The starting design, an 82-residue minibinder, lay with its second and fourth helices against a largely loop-built surface of its target, a bacterial cupin domain-containing protein.

Target sequence: MIDHEENIKSIELRGDSLKNIKKQILIGPKDGFNGYMRMFTIGENGYTPYHTHDWYHVNYVTEGKGILRLGETENKLEKGSIAYVSPGMKHQFINTGKGDLKLLCLVPEKGDSY

Starting design: VSKRERDERQLQRMLQYIDEENRDAFALVFRQVMKQPLSAQREFQAIAQQIQQVGTSNSAAARARRQELLNRIYNRFIYLLL

Modelled complex:
Amino acid sequence: MIDHEENIKSIELRGDSLKNIKKQILIGPKDGFNGYMRMFTIGENGYTPYHTHDWYHVNYVTEGKGILRLGETENKLEKGSIAYVSPGMKHQFINTGKGDLKLLCLVPEKGDSY
Amino acid sequence: VSKRERDERQLQRMLQYIDEENRDAFALVFRQVMKQPLSAQREFQAIAQQIQQVGTSNSAAARARRQELLNRIYNRFIYLLL
Repeated sequence: MIDHEENIKSIELRGDSLKNIKKQILIGPKDGFNGYMRMFTIGENGYTPYHTHDWYHVNYVTEGKGILRLGETENKLEKGSIAYVSPGMKHQFINTGKGDLKLLCLVPEKGDSY
Repeated sequence: VSKRERDERQLQRMLQYIDEENRDAFALVFRQVMKQPLSAQREFQAIAQQIQQVGTSNSAAARARRQELLNRIYNRFIYLLL
């Protein structure tokens, strides 16, 4: 399989604990992958919840600038930043730049669904 | 009929009660919740039933009530998408 992110449906997430987040499932189990590779696009002034979950995720920042709160520590993000968030680790991604903060996010199969 | 087929039939029936701008987000939450323990599924269903009880009216009051209930679903379950 080969494709391009522009061809993948982008869904705006909703809720009081987040702001300006769009999600795309780029690759998943229907392609034979034992997990999900997602793209999150966090618009200006956008942020994810400051939260925990029972699965890990792996991140790669493709565009923009921001902060990853990882437990009590704030870490700067820029294009090329990588992160591993272990299960149960409280975390938050925050866009602090102009334009979009875009990041790949890989999770195990239990961490998403189509 | 498999569980996945039953869940998708239920989702399609529920989408009739969900305003268009919320359908994609609701579907993502629904599908992820159906992978969770039964207690989480029951919590979701209790709120979803209230949405169905409001019905499909396009009045401002009905849309506001359905949105209030949807916000409860999002606030409880959105972490499952992240």

Binder helix 2 ran along the target's Lys9, Ile11 and Arg14 and reached its C-terminal stretch, Glu109 to Ser113. Helix 4 met the target's Arg14 to Leu18, Lys23 and Trp55, and the binder's last residue, Leu82, sat among target residues Leu13, Phe40, Pro49 and His51.

All structures and outcomes here were computed rather than measured. Each step made one or two substitutions in the incumbent, the best binder up to that point, and was compared with it.

The first step, p.Asn75Pro, was predicted to bind far worse than the incumbent. In helix 4, Asn75 had hydrogen-bonded to the target's Asp16, including its backbone. Proline cannot donate such bonds and tends to disrupt helices, either of which may explain why no reliable binding pose emerged.

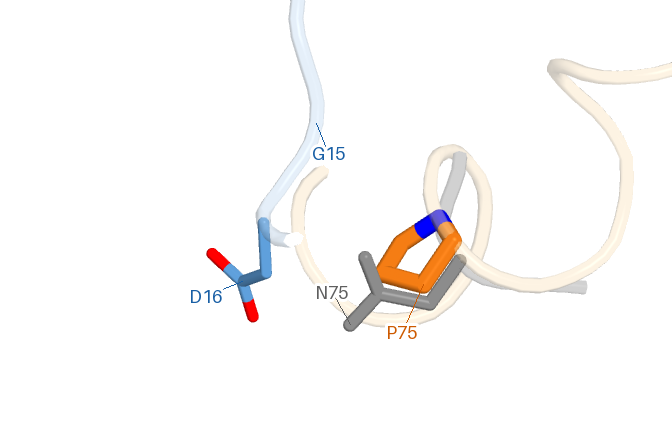
The p.Asn75Pro site beside target Gly15 and Asp16, with the old side chain in gray, the new in orange and target residues in blue. Dashes in these pictures mark polar contacts in a single prediction; a bond that most other predictions lack is treated as absent in the text.

Grafting p.Glu21Val and p.Leu82Pro onto the incumbent greatly loosened its predicted grip. The complex could not be modelled with confidence. Glu21 had touched target Arg14, while Leu82 had occupied its mostly hydrophobic pocket and bonded through its backbone to target Arg38. Proline might fit that pocket poorly, but the two effects were not separable.

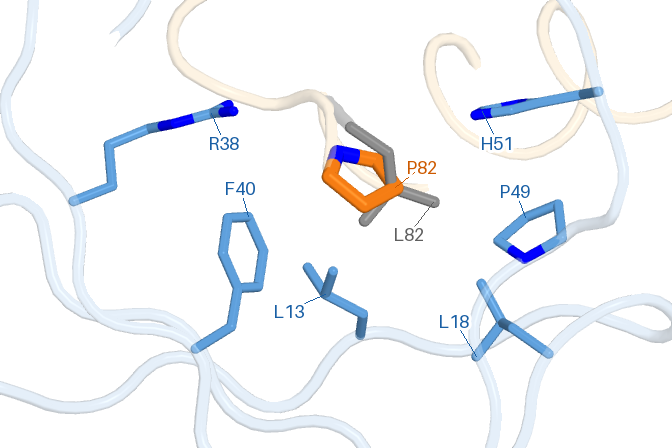
p.Leu82Pro with target Leu13, Arg38, Phe40, Pro49 and His51.

With p.Ile78Met, predicted affinity was neither gained nor lost. The helix 4 side chain moved from target Leu18 to Leu13 and Arg14, and binder Ala25 lost its contact with Arg14. One nonpolar contact seemed to substitute for another, and the starting design stayed.

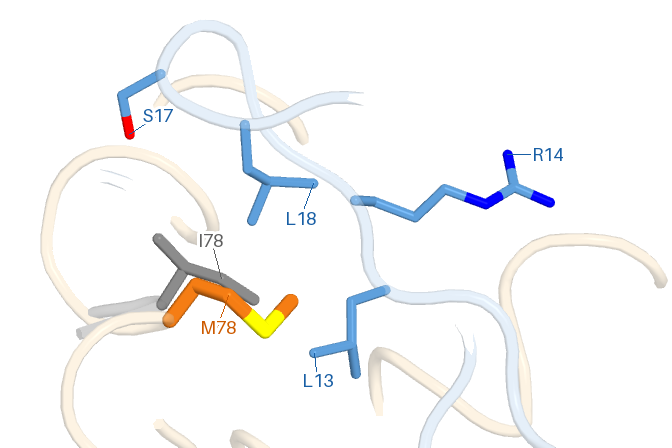
p.Ile78Met near target Leu13, Arg14 and Leu18.

The next variant carried p.Asn22Gln and p.Tyr74Trp and was predicted to be the stronger binder. In helix 2, the longer Gln22 lay against target Arg14, which asparagine had only grazed. Trp74 kept tyrosine's contact with Arg14, though not with Gly15, and binder Leu28 gained target Tyr114. A broad indole ring suits arginine's flat guanidinium group, so better enclosure of Arg14 was a plausible cause, though neither substitution was tested alone. Both were carried forward in the new incumbent.

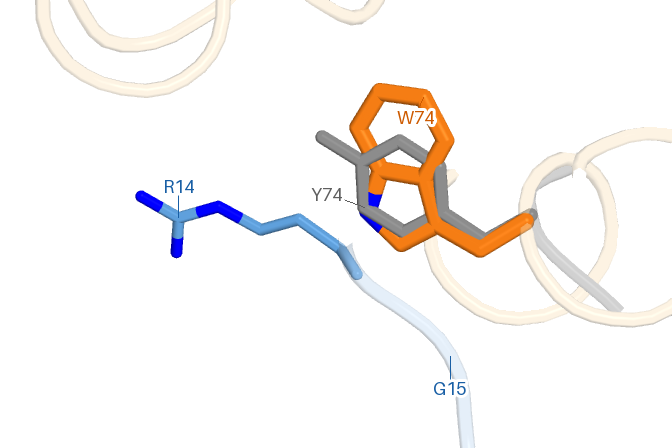
p.Tyr74Trp beside target Arg14 and Gly15.

Together, p.Leu28Glu and p.Leu81Met weakened predicted binding. Glu28 still touched target Ile11 but lost Tyr114, and binder Lys35 lost its bonds to the backbone of target Glu109 and Asp112. Met81 kept the backbone bond to target Lys23 and added Leu13. A charge beside hydrophobic Ile11 was probably unwelcome, although methionine may have contributed too.

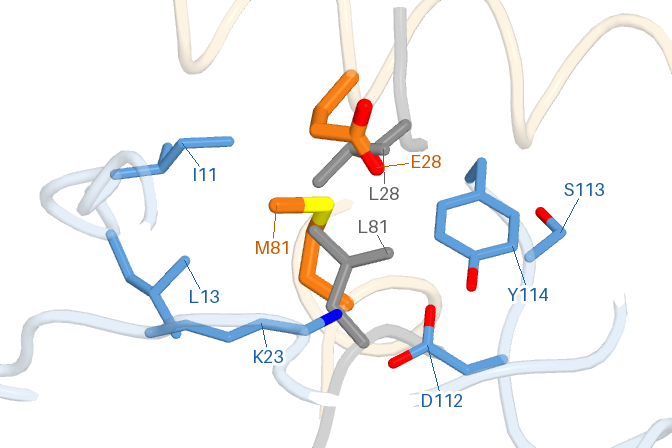
p.Leu81Met and p.Leu28Glu with target Ile11, Leu13, Lys23 and Tyr114.

The variant with p.Arg31Gln and p.Gln32Glu underperformed the incumbent in predicted binding. Arg31 had hydrogen-bonded to the backbone of target Tyr114, and Gln32 had rested on Asp112 and bonded to Ser113. Neither replacement held a lasting contact. Removing a positive charge and adding a negative one plausibly suited this acidic end of the target poorly.

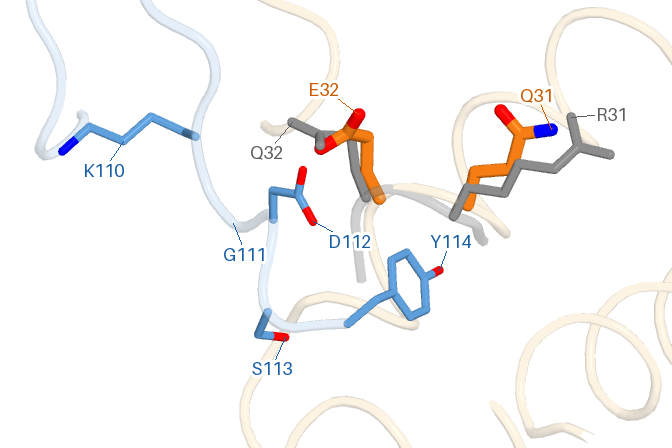
p.Gln32Glu and p.Arg31Gln by target Asp112, Ser113 and Tyr114.

For p.Glu21Phe, the prediction was equivalent to the incumbent's. The ring lay on target Arg14 in place of glutamate's backbone hydrogen bond, while neighbouring binder Gln22 lost its own contact with that arginine. The exchange apparently brought no net benefit.

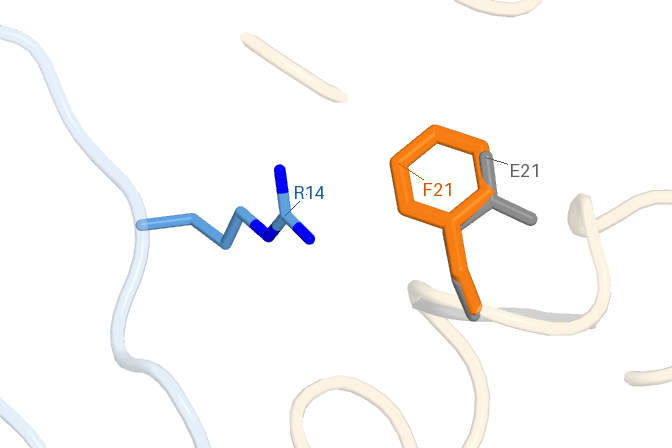
p.Glu21Phe next to target Arg14.

Introducing p.Leu81Tyr loosened the modelled grip considerably. Tyr81 reached target Leu13 and bonded to the backbone of Arg14, but the backbone bond to Lys23 disappeared. Across the interface, binder Leu28 lost target Tyr114 and binder Gln32 lost its bond to Ser113. The bulky ring may have found new partners at the expense of the overall fit.

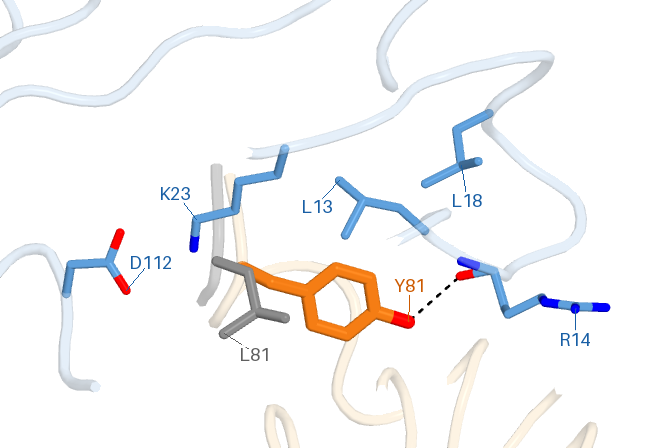
p.Leu81Tyr among target Leu13, Arg14 and Lys23.

As a result of p.Ile78Val and p.Leu81Phe, much predicted affinity was lost. Val78 barely reached the surface where isoleucine had met target Leu13 and Leu18. Phe81 touched Leu13 and kept the Lys23 bond, yet helix 2 gave up contacts with target Ile11, Asp112 and Tyr114. The resemblance to the tyrosine result suggested that position 81 had little room for a ring.

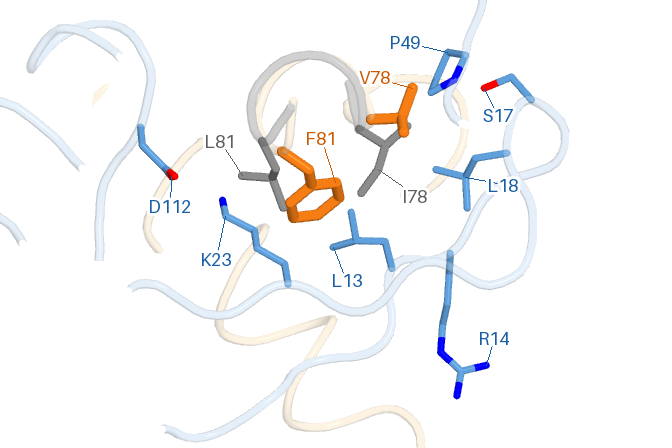
p.Leu81Phe and p.Ile78Val with target Leu13, Leu18 and Lys23.

Built from the same incumbent, the p.Leu82Phe variant was predicted to be neither stronger nor weaker. Phenylalanine kept leucine's pocket contacts, added target Leu18, Ile21 and Thr48, and made a backbone bond to Arg38, while binder Lys35 lost a bond to target Ser113. The pocket appeared to accept a larger hydrophobic group without rewarding it, so leucine stayed.

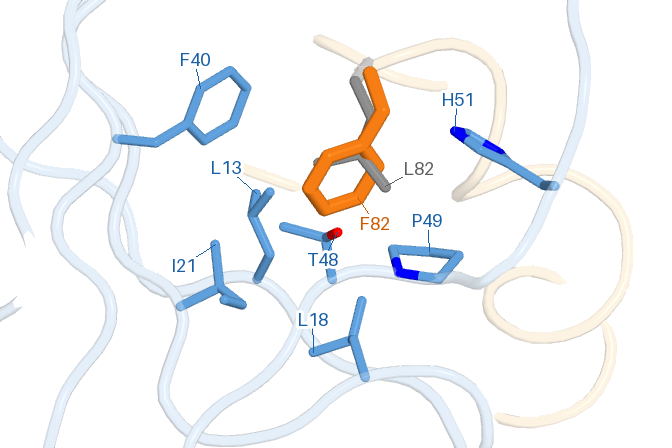
p.Leu82Phe among target Leu13, Leu18, Ile21, Phe40, Thr48, Pro49 and His51.

In helix 2, p.Asp24Tyr weakened modelled binding to the target. Tyrosine touched target Lys9 and Ile11 but could not reproduce aspartate's salt bridge to Lys9. Binder Leu28 also lost Ile11, although Ala25 picked it up. The charge pair seemed worth more here than aromatic bulk.

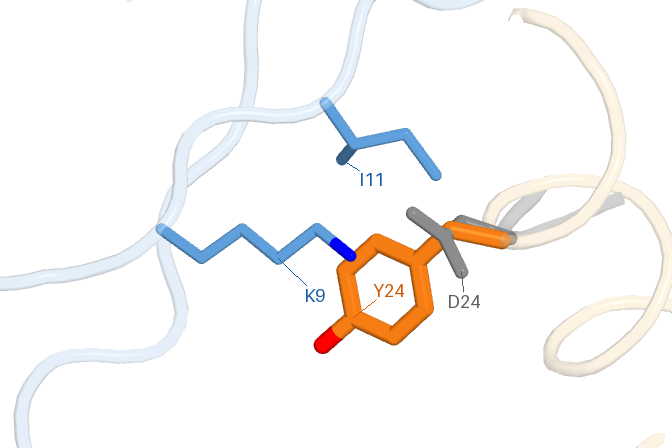
p.Asp24Tyr facing target Lys9 and Ile11.

Combining p.Leu28Met and p.Leu80Gly gave predicted binding far below the incumbent's. Met28 kept target Ile11 and traded Tyr114 for Leu13, while Gly80 lost leucine's contact with target Trp55. The binder shifted position, rearranging the contacts of its Gln32 and bringing its Gln36 onto target Tyr114. Glycine removes a hydrophobic side chain and destabilizes helices, making it a likely but unproven cause.

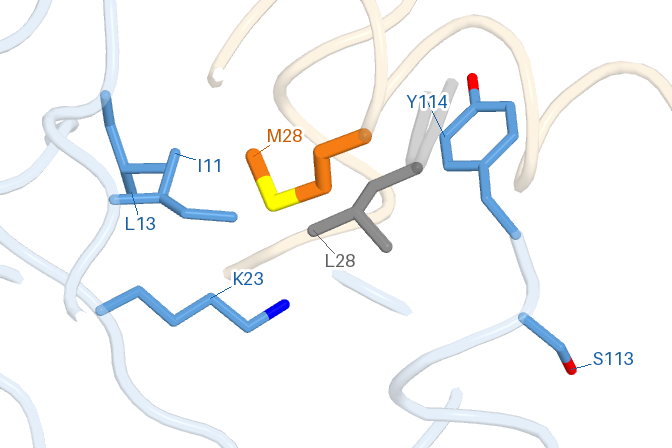
p.Leu28Met near target Ile11, Leu13 and Tyr114.

On its own, p.Ile78Val came out level with the incumbent in predicted binding. The smaller side chain gave up target Leu13 but retained Leu18. This pointed to Phe81, alone or in combination with valine, as the source of that earlier pair's large loss.

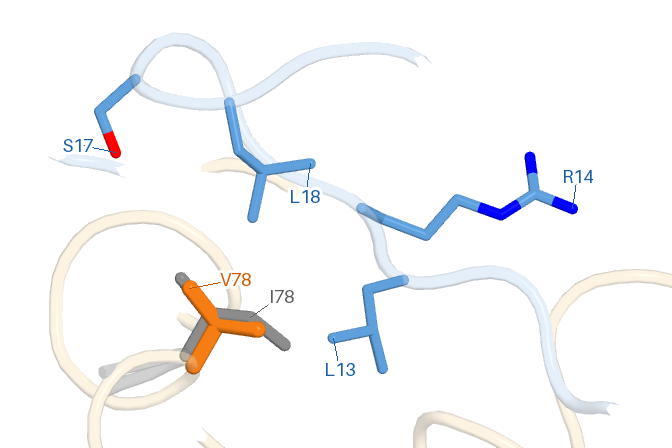
p.Ile78Val by target Leu13 and Leu18.

Placing p.Gln32Ser in the incumbent left its predicted grip unchanged. Serine only brushed target Ser113, giving up glutamine's hydrogen bond and its contact with Asp112. Binder Lys35 lost its bonds to the target backbone and Leu80 left target Trp55, while Lys35 settled on target Ser113 and Trp74 on Gly15. The contacts did not explain why this cost so little.

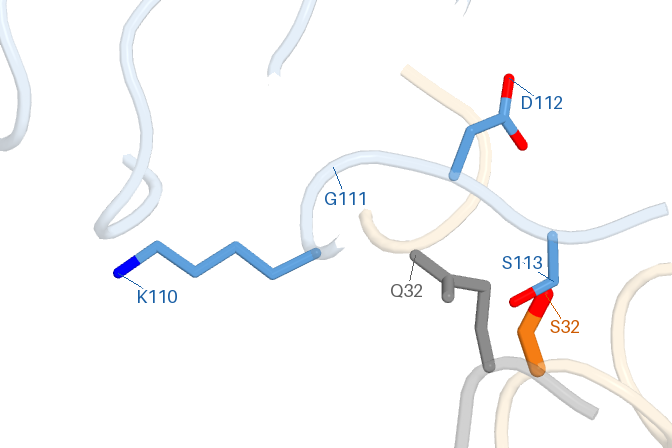
p.Gln32Ser opposite target Lys110 to Ser113.

Through p.Glu21Thr, the binder neither gained nor lost computed affinity. Threonine retained the hydrogen bond to target Arg14, which came from the binder's backbone and so did not need glutamate. Together with the phenylalanine result, this suggested a permissive position.

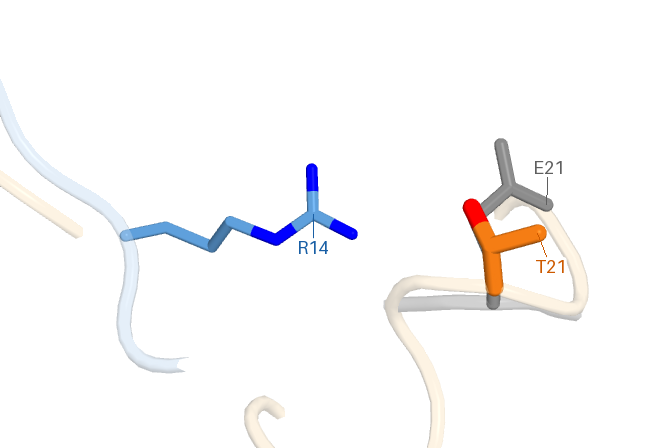
p.Glu21Thr alongside target Arg14.

The single p.Arg31Gln variant was predicted to be a weaker binder than the incumbent. The shorter, neutral glutamine lost the bond to the backbone of target Tyr114, and binder Gln22 came away from target Arg14. Arginine's reach and charge probably suited the target's chain end. This substitution could thus account for the earlier decline with p.Gln32Glu, leaving glutamate's share uncertain.

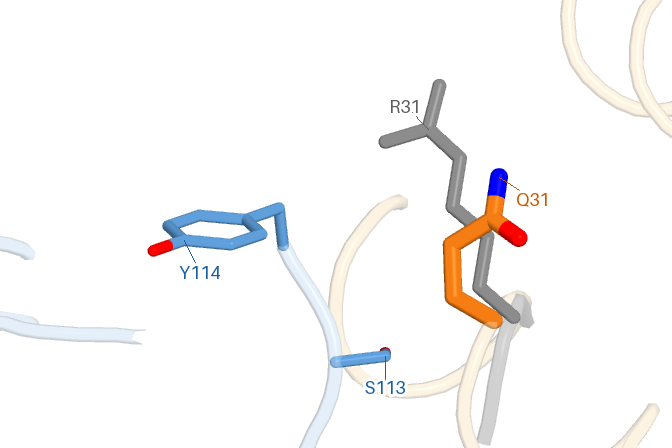
p.Arg31Gln near target Ser113 and Tyr114.

Made together, p.Glu21Trp and p.Trp74Gln weakened predicted binding. Both new side chains touched target Arg14, but the backbone bond from position 21 was lost, as was binder Leu28's contact with target Tyr114. Since position 21 had tolerated another aromatic residue, removal of the ring at 74 was the likelier cause, though it was not isolated.

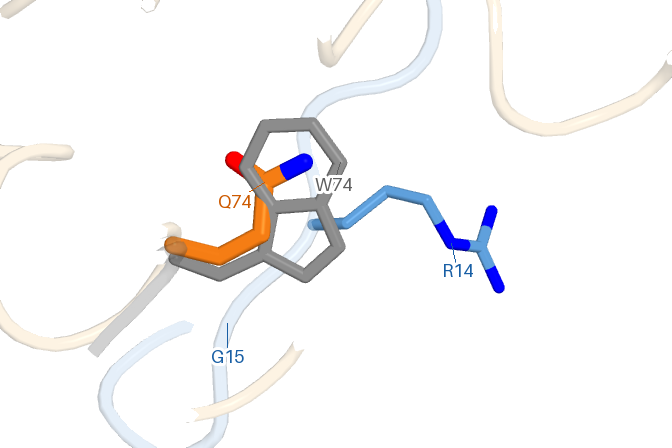
p.Trp74Gln with target Arg14 and Gly15.

The p.Ala25Leu variant outperformed the incumbent in predicted binding. From helix 2, alanine had scarcely reached target Ile11 and Glu12, whereas leucine lay against Ile11, Leu13 and Arg14. It appeared to fill a gap over a hydrophobic patch, while binder Lys35 merely exchanged its bond to target Ser113 for a packing contact. This variant became the incumbent.

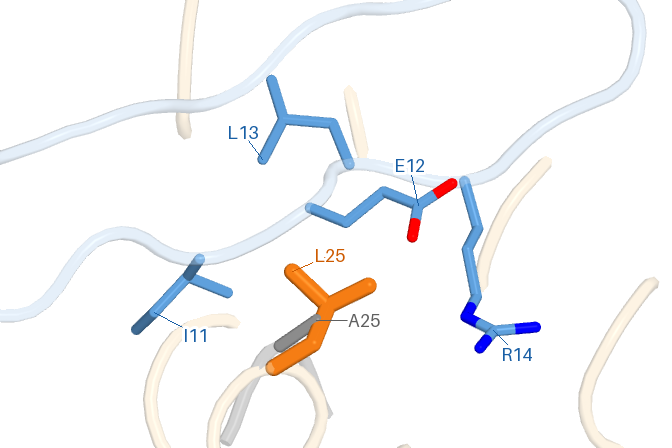
p.Ala25Leu against target Ile11 to Arg14.

For p.Trp74Asp, the prediction was worse than for the new incumbent. Aspartate stayed in contact with target Arg14 and even formed a salt bridge with it. As in the glutamine variant, a smaller polar side chain seemed unable to replace the ring's broad surface, perhaps because exposed charge pairs compete with water. Trp74 was retained.

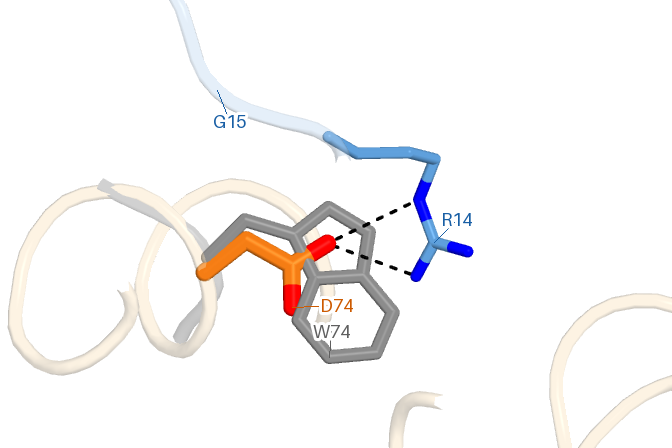
p.Trp74Asp close to target Arg14 and Gly15.

The best design overall carried p.Asn22Gln, p.Ala25Leu and p.Tyr74Trp. It was predicted to bind far better than the starting design, with a confidently modelled interface.

Final design: VSKRERDERQLQRMLQYIDEEQRDLFALVFRQVMKQPLSAQREFQAIAQQIQQVGTSNSAAARARRQELLNRIWNRFIYLLL

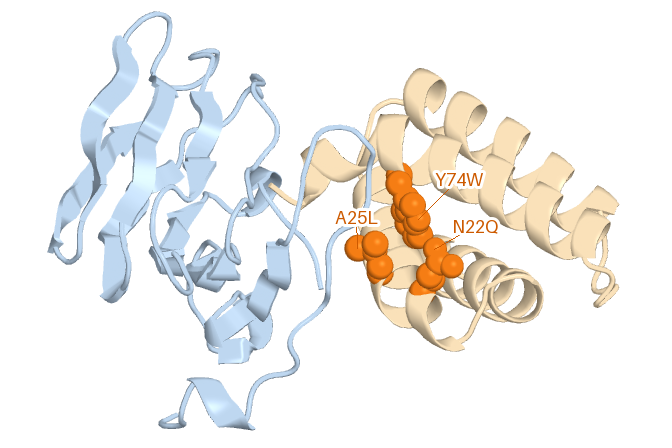
The whole final complex, with the target in pale blue, the binder in pale orange and side chains that differ from the start as orange spheres.

The predictions favored a binder that covered the target's Ile11, Leu13 and Arg14: leucine at binder positions 25 and 28, and a large aromatic at 74, accompanied by Gln22. Around this patch they favored Asp24 paired with target Lys9, Asn75 bonded to target Asp16, and Arg31 near the target's C-terminus, although its bond there appeared in only some models. Binder Lys35 bonded to that same stretch but was never varied. At the end of helix 4, they favored keeping Leu80 and Leu81, followed by leucine or phenylalanine at 82 for the pocket lined by target Leu13, Phe40, Pro49 and His51.

Binder position 21 tolerated threonine or phenylalanine, 32 serine, and 78 valine or methionine. The predictions argued against proline at 75, rings at 81, tyrosine at 24, glutamine at 31 and small polar residues at 74. Proline at 82, glycine at 80 and glutamate at 28 were also suspect, though seen only in pairs. Extra contacts alone did not ensure a predicted gain, and the clearest single improvement came from filling a hydrophobic gap while leaving the rest of the interface largely undisturbed.